Interviewer: What is the target?

Designer: A bacterial PqqD family protein, or possibly one domain of it. The binder is a nanobody.

Interviewer: The target sequence is: MSDNESGTPRAKWSRSQRFRLTPAGRDAGNSYRQDIVASRAEAGRKSFDEARGAWAARLALEPTDGLYLGELLEAPRTIQEIVAALDGCGPQRSDVRPAIERLVHVRMMELVEPPPAPPAPRWRW

The starting nanobody is: QVQLQESGGGLVQPGGSLRLSCAASGTFYFIFKVGWYRQAPGKERELVASISEDGRTNYAESVEGRFTISRDNVKNTLYLQMNSLKPEDTAMYYCRDMMLPSWGQGTQVTVSS

Modelled complex:
């Protein structure tokens, strides 16, 4: 049993639901950024494609997952925010939600817990 | 670490023009798709213009005909020429290699009378 299996709702995600990187997801996202920077020492599309492919194979991820993980390095985001940030970057809008669901399933990302409900106003206590 | 540095923002009156620049280290970045994004307060970041590896450009509907993206491979620099500026163009502007998941500090454009 894991916390993820017992606590992740599957019925629906609201439009305001945010996602963040797990520690493993953060390590993966940082390594993608590092590997892409390292590939810049070599010219051309082939070097980039090879670096991204090697990264994905090493982590059992898809090559485009580096973009999804990367968008969460600085802050938690909603799916709509990820879609907007990746507009034009290759992924289609319809690809984003399934990719986020897969990355949650493999524990690279997780739902941000909602804040605790505010207490009832003091005048009602 | 790769750094993209935006410059050229400022305060301008409606109808005015600005030219944003984005300096990149190495010529490597201008082989790949690159773009300009903007983010106004309280709004999501949006893609404004992009230029692909083969030089094809694409523009957001709100800026088409007014903004022009270009690149200079000799100077390793990406540009955004912004004409006929409107108050709605007020935002922080970012350049980005669209295959690299990082954002710089940006350059502020403010269109105000």
């Amino acid at each position: 049993m894991s916390d993820n299996e017992s606590g992740t709702p599957r019925a629906k995600w609201s439009r305001s639901q945010r996602f963040r990187l797990t520690p493993a997801g953060r390590d993966a996202g940082n390594s993608y950024r590092q590997d892409i920077v390292a590939s810049r020492a070599e010219a051309g599309r082939k070097s980039f494609d090879e670096a991204r492919g090697a990264w994905a194979a090493r982590l059992a991820l898809e090559p485009t997952d580096g973009l999804y993980l990367g968008e969460l390095l600085e802050a938690p985001r909603t799916i709509q925010e990820i879609v907007a940030a990746l507009d034009g970057c290759g992924p289609q809008r319809s690809d984003v939600r399934p990719a986020i669901e897969r990355l949650v399933h493999v524990r690279m990302m997780e739902l941000v817990e909602p804040p605790p409900a505010p207490p009832a106003p003091r005048w009602r206590w | 670490q790769v750094q993209l540095q935006e410059s050229g923002g400022g305060l301008v009156q409606p109808g005015g023009s600005l030219r944003l620049s984005c300096a990149a280290s190495g010529t490597f970045y201008f082989i790949f798709k690159v773009g300009w994004y903007r983010q106004a307060p309280g709004k999501e970041r949006e893609l404004v213009a992009s230029i692909s590896e083969d030089g094809r450009t694409n523009y957001a509907e709100s800026v088409e005909g007014r903004f022009t993206i270009s690149r200079d491979n000799v100077k390793n620099t990406l540009y955004l020429q912004m004409n006929s500026l409107k108050p709605e163009d007020t935002a922080m502007y970012y350049c980005r290699d669209m295959m690299l998941p990082s954002w710089g500090q940006g350059t502020q454009v403010t269109v105000s009378s």

Where is the site?

Designer: On the target's helices and adjoining loops. Numbering runs sequentially along each chain, without an antibody scheme. The structures, and whether binding rises or falls, are computed predictions that no measurement confirms.

Interviewer: What happens with F28L and L100K in the nanobody?

Designer: Phe28 in CDR1 rests against target Arg40, and Leu100 in CDR3 against target Ile36. The mutant is a large predicted loss, with no reliable pose. Lysine may be a poor partner for hydrophobic Ile36, though either substitution could be responsible.

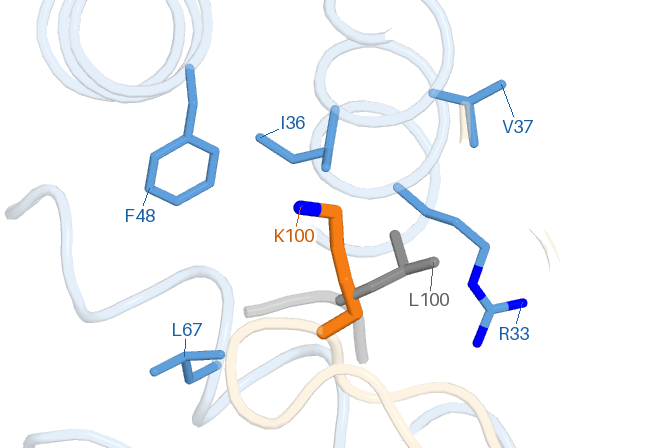
L100K with target Arg33, Ile36 and Phe48, the old side chain gray, the new one orange and the target's residues blue. In every panel, a dashed line is a polar contact in that particular model; the text follows the consensus of the predictions, so the two can differ.

Interviewer: And F32A, R96I and L100G?

Designer: Besides Leu100, these replace Phe32, which lies against target Arg45 and Phe48, and Arg96, which forms a salt bridge with target Glu71 and a hydrogen bond to the Ala85 backbone. They are predicted to be strongly deleterious. No dependable pose emerges, plausibly because packing and a charge pair disappear together.

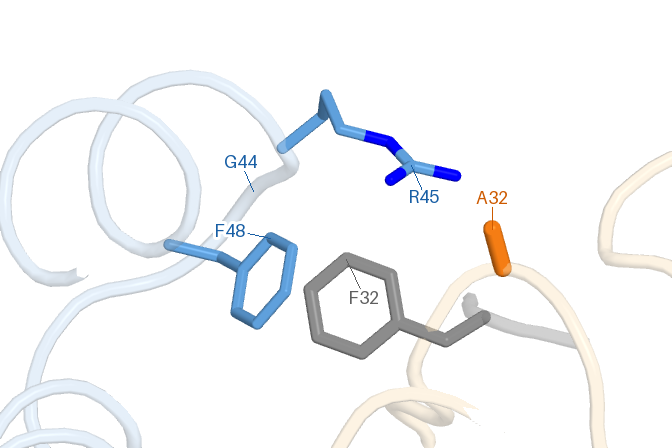
F32A with target Gly44, Arg45 and Phe48.

Interviewer: What about F28L, M98Y and P101T?

Designer: Phe28 touches target Arg40, and Met98 target Gly88 and Cys89. Pro101 sits on target Tyr32 and Gly70, its backbone hydrogen-bonding to Arg33. This is a predicted gain and becomes the running best. The pose shifts: Tyr98 covers target Ala85 and Cys89, Thr101 keeps proline's contacts, and Leu28 grazes target Ala43 and Gly44. The nanobody's Lys33 trades its hydrogen bond to target Gly88 for bonds to the Ala85 and Asp87 backbones. The new seating may help, but no single substitution can take credit.

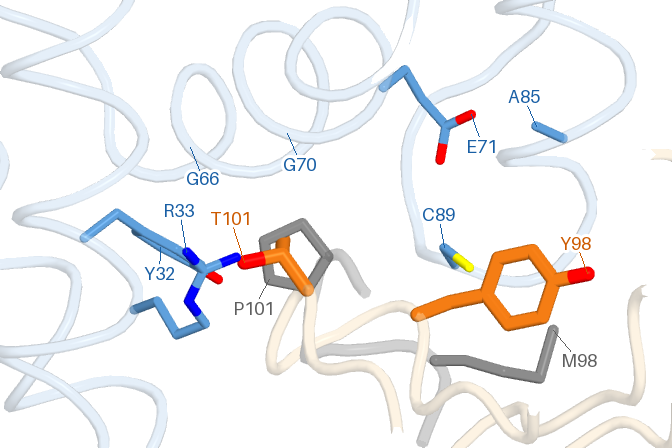
P101T and M98Y with target Tyr32, Gly70, Ala85 and Cys89.

Interviewer: How do L28Y, K33R and L100N fare?

Designer: Leu28 and Lys33 make the contacts just described, and Leu100 now touches target Ile36 and Phe48. The predicted loss is large, and no pose is trustworthy. Arginine may not fit where lysine does, and polar asparagine seems ill suited to a hydrophobic patch.

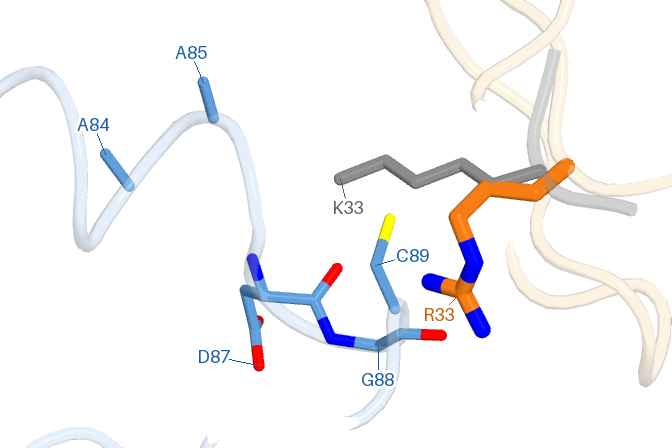
K33R with target Ala85, Asp87 and Cys89.

Interviewer: Suppose we take F32M, E53S and L100Y.

Designer: Phe32 lies against target Arg45 and Phe48, Glu53 in CDR2 pairs with that arginine, and Leu100 contacts target Ile36 and Phe48. The mutant is predicted to be heavily deleterious, without a settled pose. Tyrosine may fit leucine's place badly, although a salt bridge also goes.

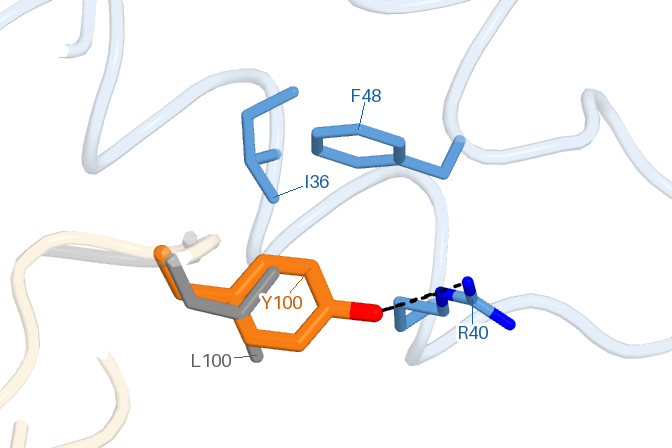
L100Y with target Ile36, Arg40 and Phe48.

Interviewer: What do T27D, Y29F and S52T do?

Designer: Thr27 hydrogen-bonds to the backbones of target Arg40 and Glu42, while Tyr29 and Ser52 have no lasting contact. The set is predicted to be beneficial, giving a new running best. Asp27 brushes target Ala43, Phe29 target Arg40, and Thr52 target Asp87 and Gly88. The nanobody's Ile31 also reaches target Arg45. These mostly light contacts don't clearly explain the gain.

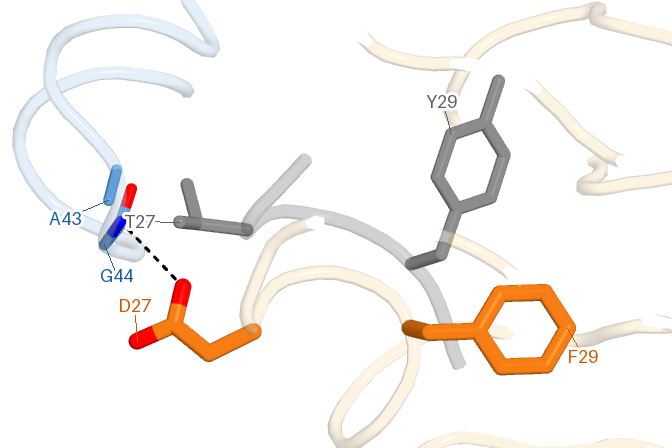
T27D and Y29F with target Ala43 and Gly44.

Interviewer: And G26Q, Y98F and S102G?

Designer: Gly26 skims target Arg40, Tyr98 covers target Ala85 and Cys89, and Ser102 skims target Arg33. A large predicted loss follows. Phe98 keeps tyrosine's packing, but Gln26 and Gly102 hold no contact, and Ile31 leaves target Arg45. The missing hydroxyl or altered loop flexibility could matter, though the contacts don't settle it.

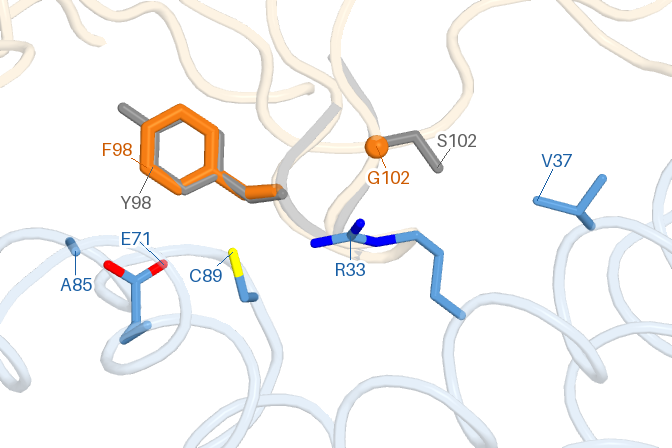
Y98F and S102G with target Arg33, Ala85 and Cys89.

Interviewer: How about F32S and V34L?

Designer: Phe32 rests on target Phe48, and Val34 has no regular partner on the target. The pair brings a predicted gain and is carried forward. Neither new residue makes a steady contact, and Glu53 loses its salt bridge to target Arg45. The contacts don't explain the gain, but that ring and that bridge appear dispensable.

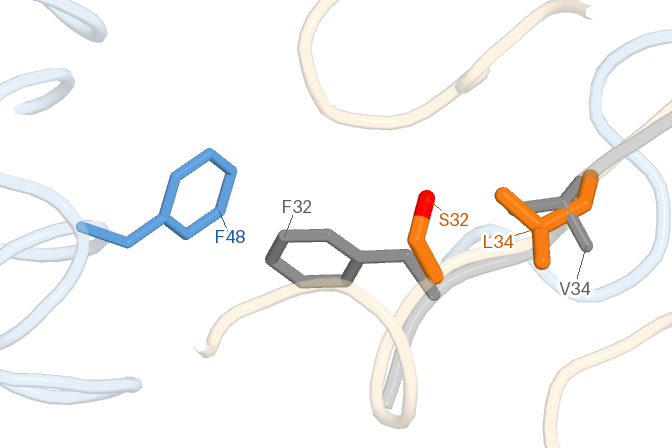
F32S and V34L with target Phe48.

Interviewer: What comes of I31F and R56Y?

Designer: Ile31 leans on target Arg45, and Arg56 in CDR2 forms a salt bridge with target Asp87. This mutant is a predicted loss. Phe31 still meets Arg45, but Tyr56 finds no partner and Leu100 slips off target Phe48. Losing the charge pair is a likely contributor.

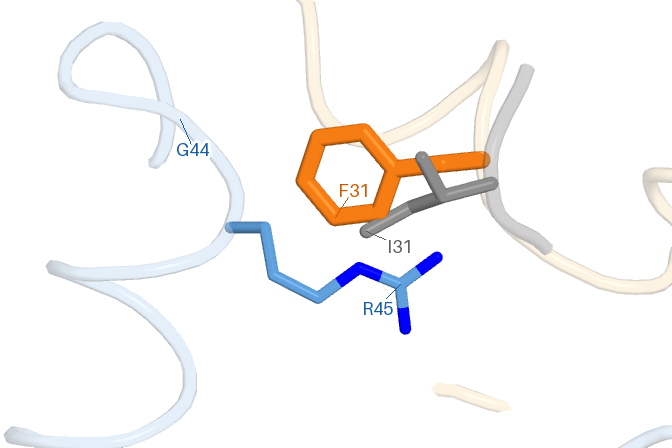
I31F with target Gly44 and Arg45.

Interviewer: Consider D27H, K33L and L100Y.

Designer: Asp27 grazes target Ala41, Ala43 and Gly44. Lys33 hydrogen-bonds to the backbones of target Ala84, Ala85 and Asp87, and Leu100 touches target Ile36 and Phe48. The prediction is a large loss, with no credible pose. Leucine's side chain cannot donate lysine's hydrogen bonds, and tyrosine may again be a misfit.

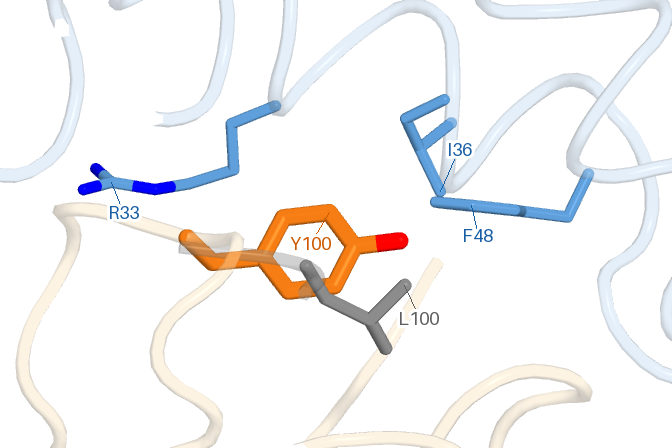
L100Y with target Arg33, Ile36 and Phe48.

Interviewer: And D27G with R96G?

Designer: Asp27 has only those glancing contacts, while Arg96 pairs with target Glu71. Together the substitutions are predicted to be severely deleterious, leaving the pose unresolved. The missing salt bridge is the likelier cause, though glycines may also loosen the loops.

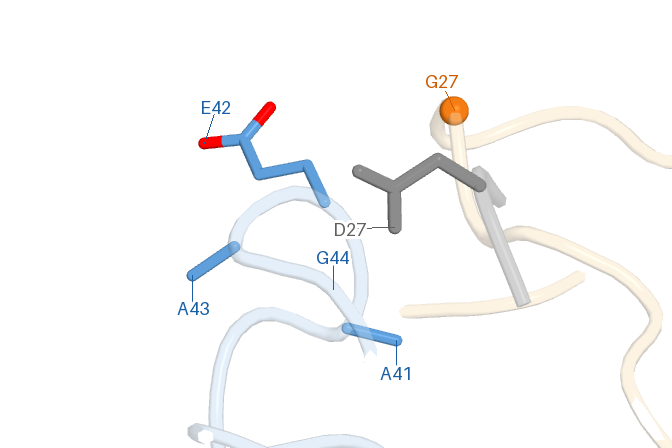
D27G with target Ala41, Ala43 and Gly44.

Interviewer: What of I31G, Y98N and T101I?

Designer: Ile31 touches target Arg45, and Tyr98 target Ala85 and Cys89. Thr101 sits against target Tyr32, Leu67 and Gly70, its backbone bonded to Arg33. This is a large predicted loss. Gly31 makes no contact, Asn98 keeps only Cys89, and Ile101 reaches target Leu73 but drops the backbone bond. Met99 loses its backbone bond to target Tyr32, and Leu100 leaves target Ile36 and Phe48, suggesting that CDR3 is unseated.

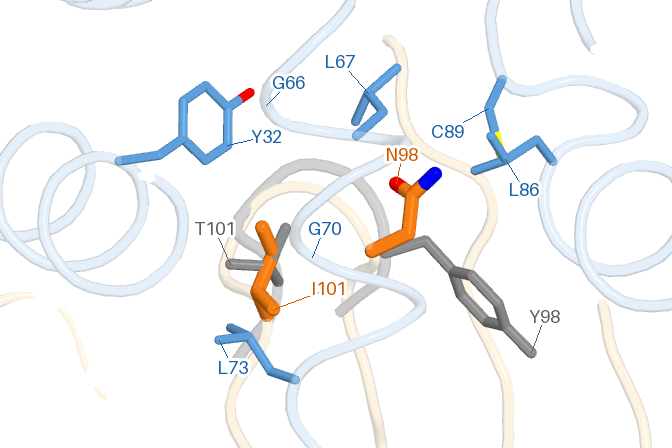
T101I and Y98N with target Tyr32, Gly70, Leu73 and Cys89.

Interviewer: How do R56S, R96S and T101S turn out?

Designer: The arginines pair with target Asp87 and Glu71, respectively, and Thr101 nestles by target Tyr32, Leu67 and Gly70. The mutant is predicted to be strongly deleterious and has no convincing pose. Serine is short and uncharged, so removing both salt bridges probably contributes.

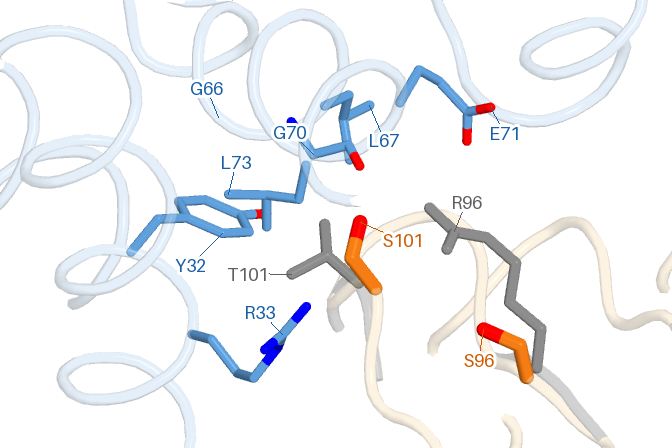
T101S and R96S with target Tyr32, Gly70 and Glu71.

Interviewer: And R56K with T101E?

Designer: Arg56 pairs with target Asp87, and Thr101 has that same niche and its backbone bond to target Arg33. The predicted loss is large. Lys56 preserves the salt bridge, but Glu101 retains only Gly70 and sits close to target Glu71. Repulsion between the two acids is a likely cause.

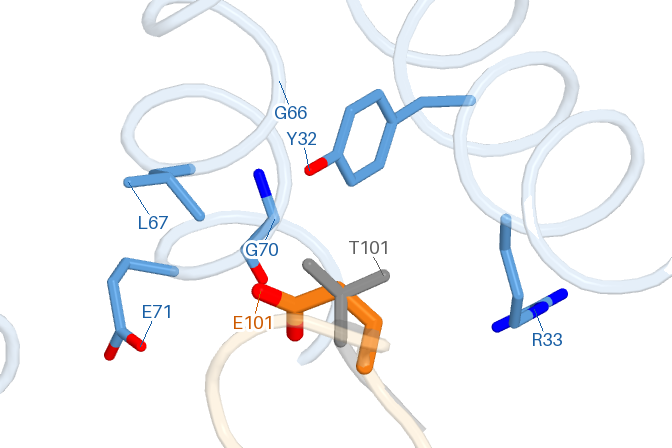
T101E with target Tyr32, Gly70 and Glu71.

Interviewer: What happens with G26N and E53S?

Designer: Neither Gly26 nor Glu53 now has a steady target contact. The result is a predicted gain, and this becomes the running best. The new residues also stay clear of the target, but Asp27 gains a salt bridge with target Arg40, while Ile31 leaves target Arg45 and Leu100 leaves target Phe48. The benefit may be indirect, through a repositioned CDR1.

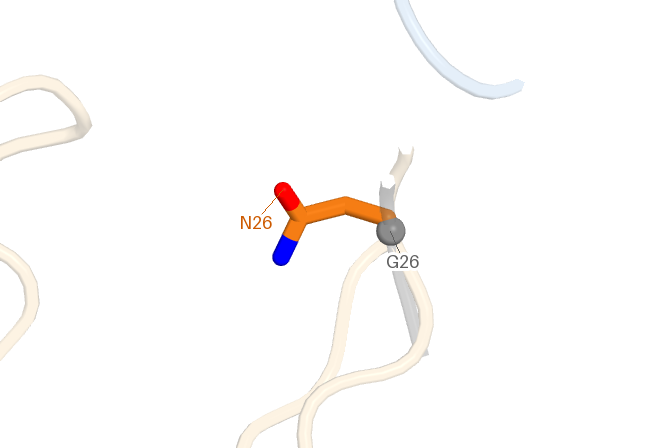
G26N, with no target residue close enough to draw.

Interviewer: How about L28Y, Y98S and T101G?

Designer: Leu28 now lies against target Arg40 and Phe48, Tyr98 against target Glu71, Ala85 and Cys89, and Thr101 against target Tyr32 and Gly70. These substitutions give a large predicted loss. Tyr28 spreads further and hydrogen-bonds to target Ser39, but Ser98 only brushes its neighbors and Gly101 keeps just the backbone bond to target Arg33. Lost CDR3 packing probably outweighs anything tyrosine adds.

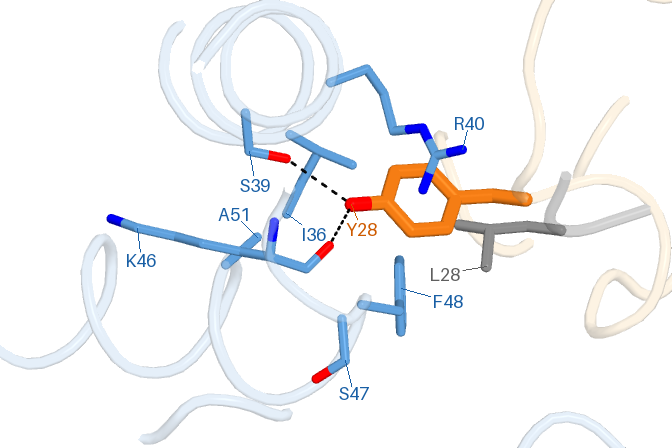
L28Y with target Ile36, Ser39, Arg40 and Phe48.

Interviewer: And D27T, L28F and T101L?

Designer: Asp27 forms salt bridges with target Arg40 and Arg45, Leu28 touches target Arg40 and Phe48, and Thr101 target Tyr32 and Gly70. The mutant is predicted to be deleterious. Phe28 packs more widely, but Thr27 only rests on target Ala43, and Leu101 loses the backbone bond to target Arg33. Extra packing seemingly cannot replace those polar interactions.

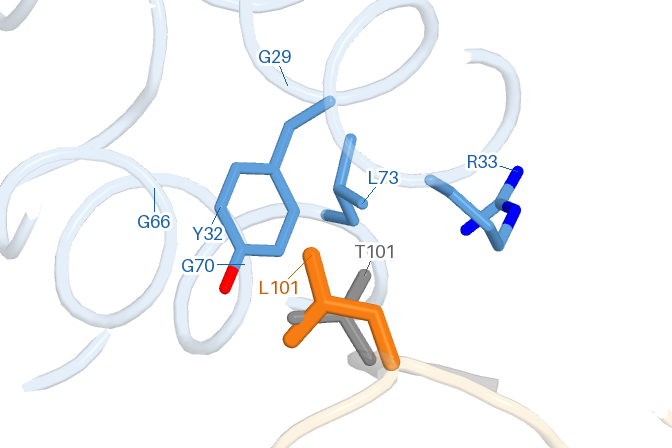
T101L with target Tyr32, Arg33 and Gly70.

Interviewer: Which design is best overall?

Designer: The one carrying G26N, T27D, F28L, Y29F, F32S, V34L, S52T, E53S, M98Y and P101T. It is a large predicted gain over the start, with a confidently modelled interface.

Its sequence is: QVQLQESGGGLVQPGGSLRLSCAASNDLFFISKLGWYRQAPGKERELVASITSDGRTNYAESVEGRFTISRDNVKNTLYLQMNSLKPEDTAMYYCRDYMLTSWGQGTQVTVSS

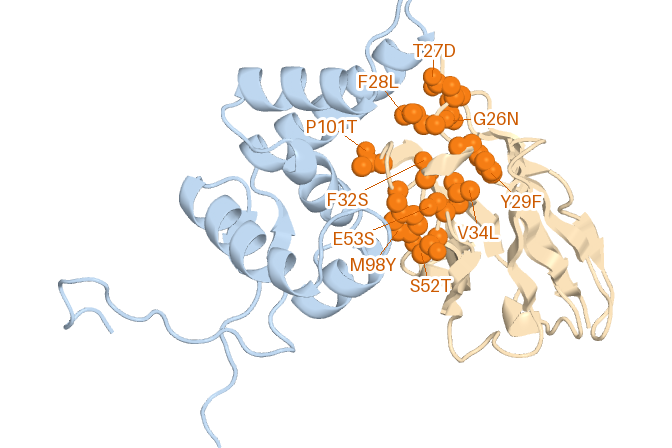
The whole final complex, target pale blue and nanobody pale orange, with side chains that differ from the start as orange spheres.

Interviewer: What does this target want from a binder?

Designer: The predictions favor a snug CDR3: tyrosine at 98 over target Ala85 and Cys89, methionine at 99 against target Phe48 and Cys89, leucine at 100 on target Ile36, and a compact threonine at 101 by target Tyr32 and Gly70, keeping the backbone bond to Arg33.

Around it, they favor matched charges, with Arg96 facing target Glu71, Arg56 facing target Asp87, and Asp27 facing target Arg40 and Arg45. Lys33 supplies hydrogen bonds to the target backbone around Ala85, and Leu28 packs against target Arg40 and Phe48.

They argue against an acid or a bulky side chain at 101, shrinking Tyr98, and replacing Lys33, Arg96 or Leu100. Every mutant changes several residues, so each of these preferences remains an inference.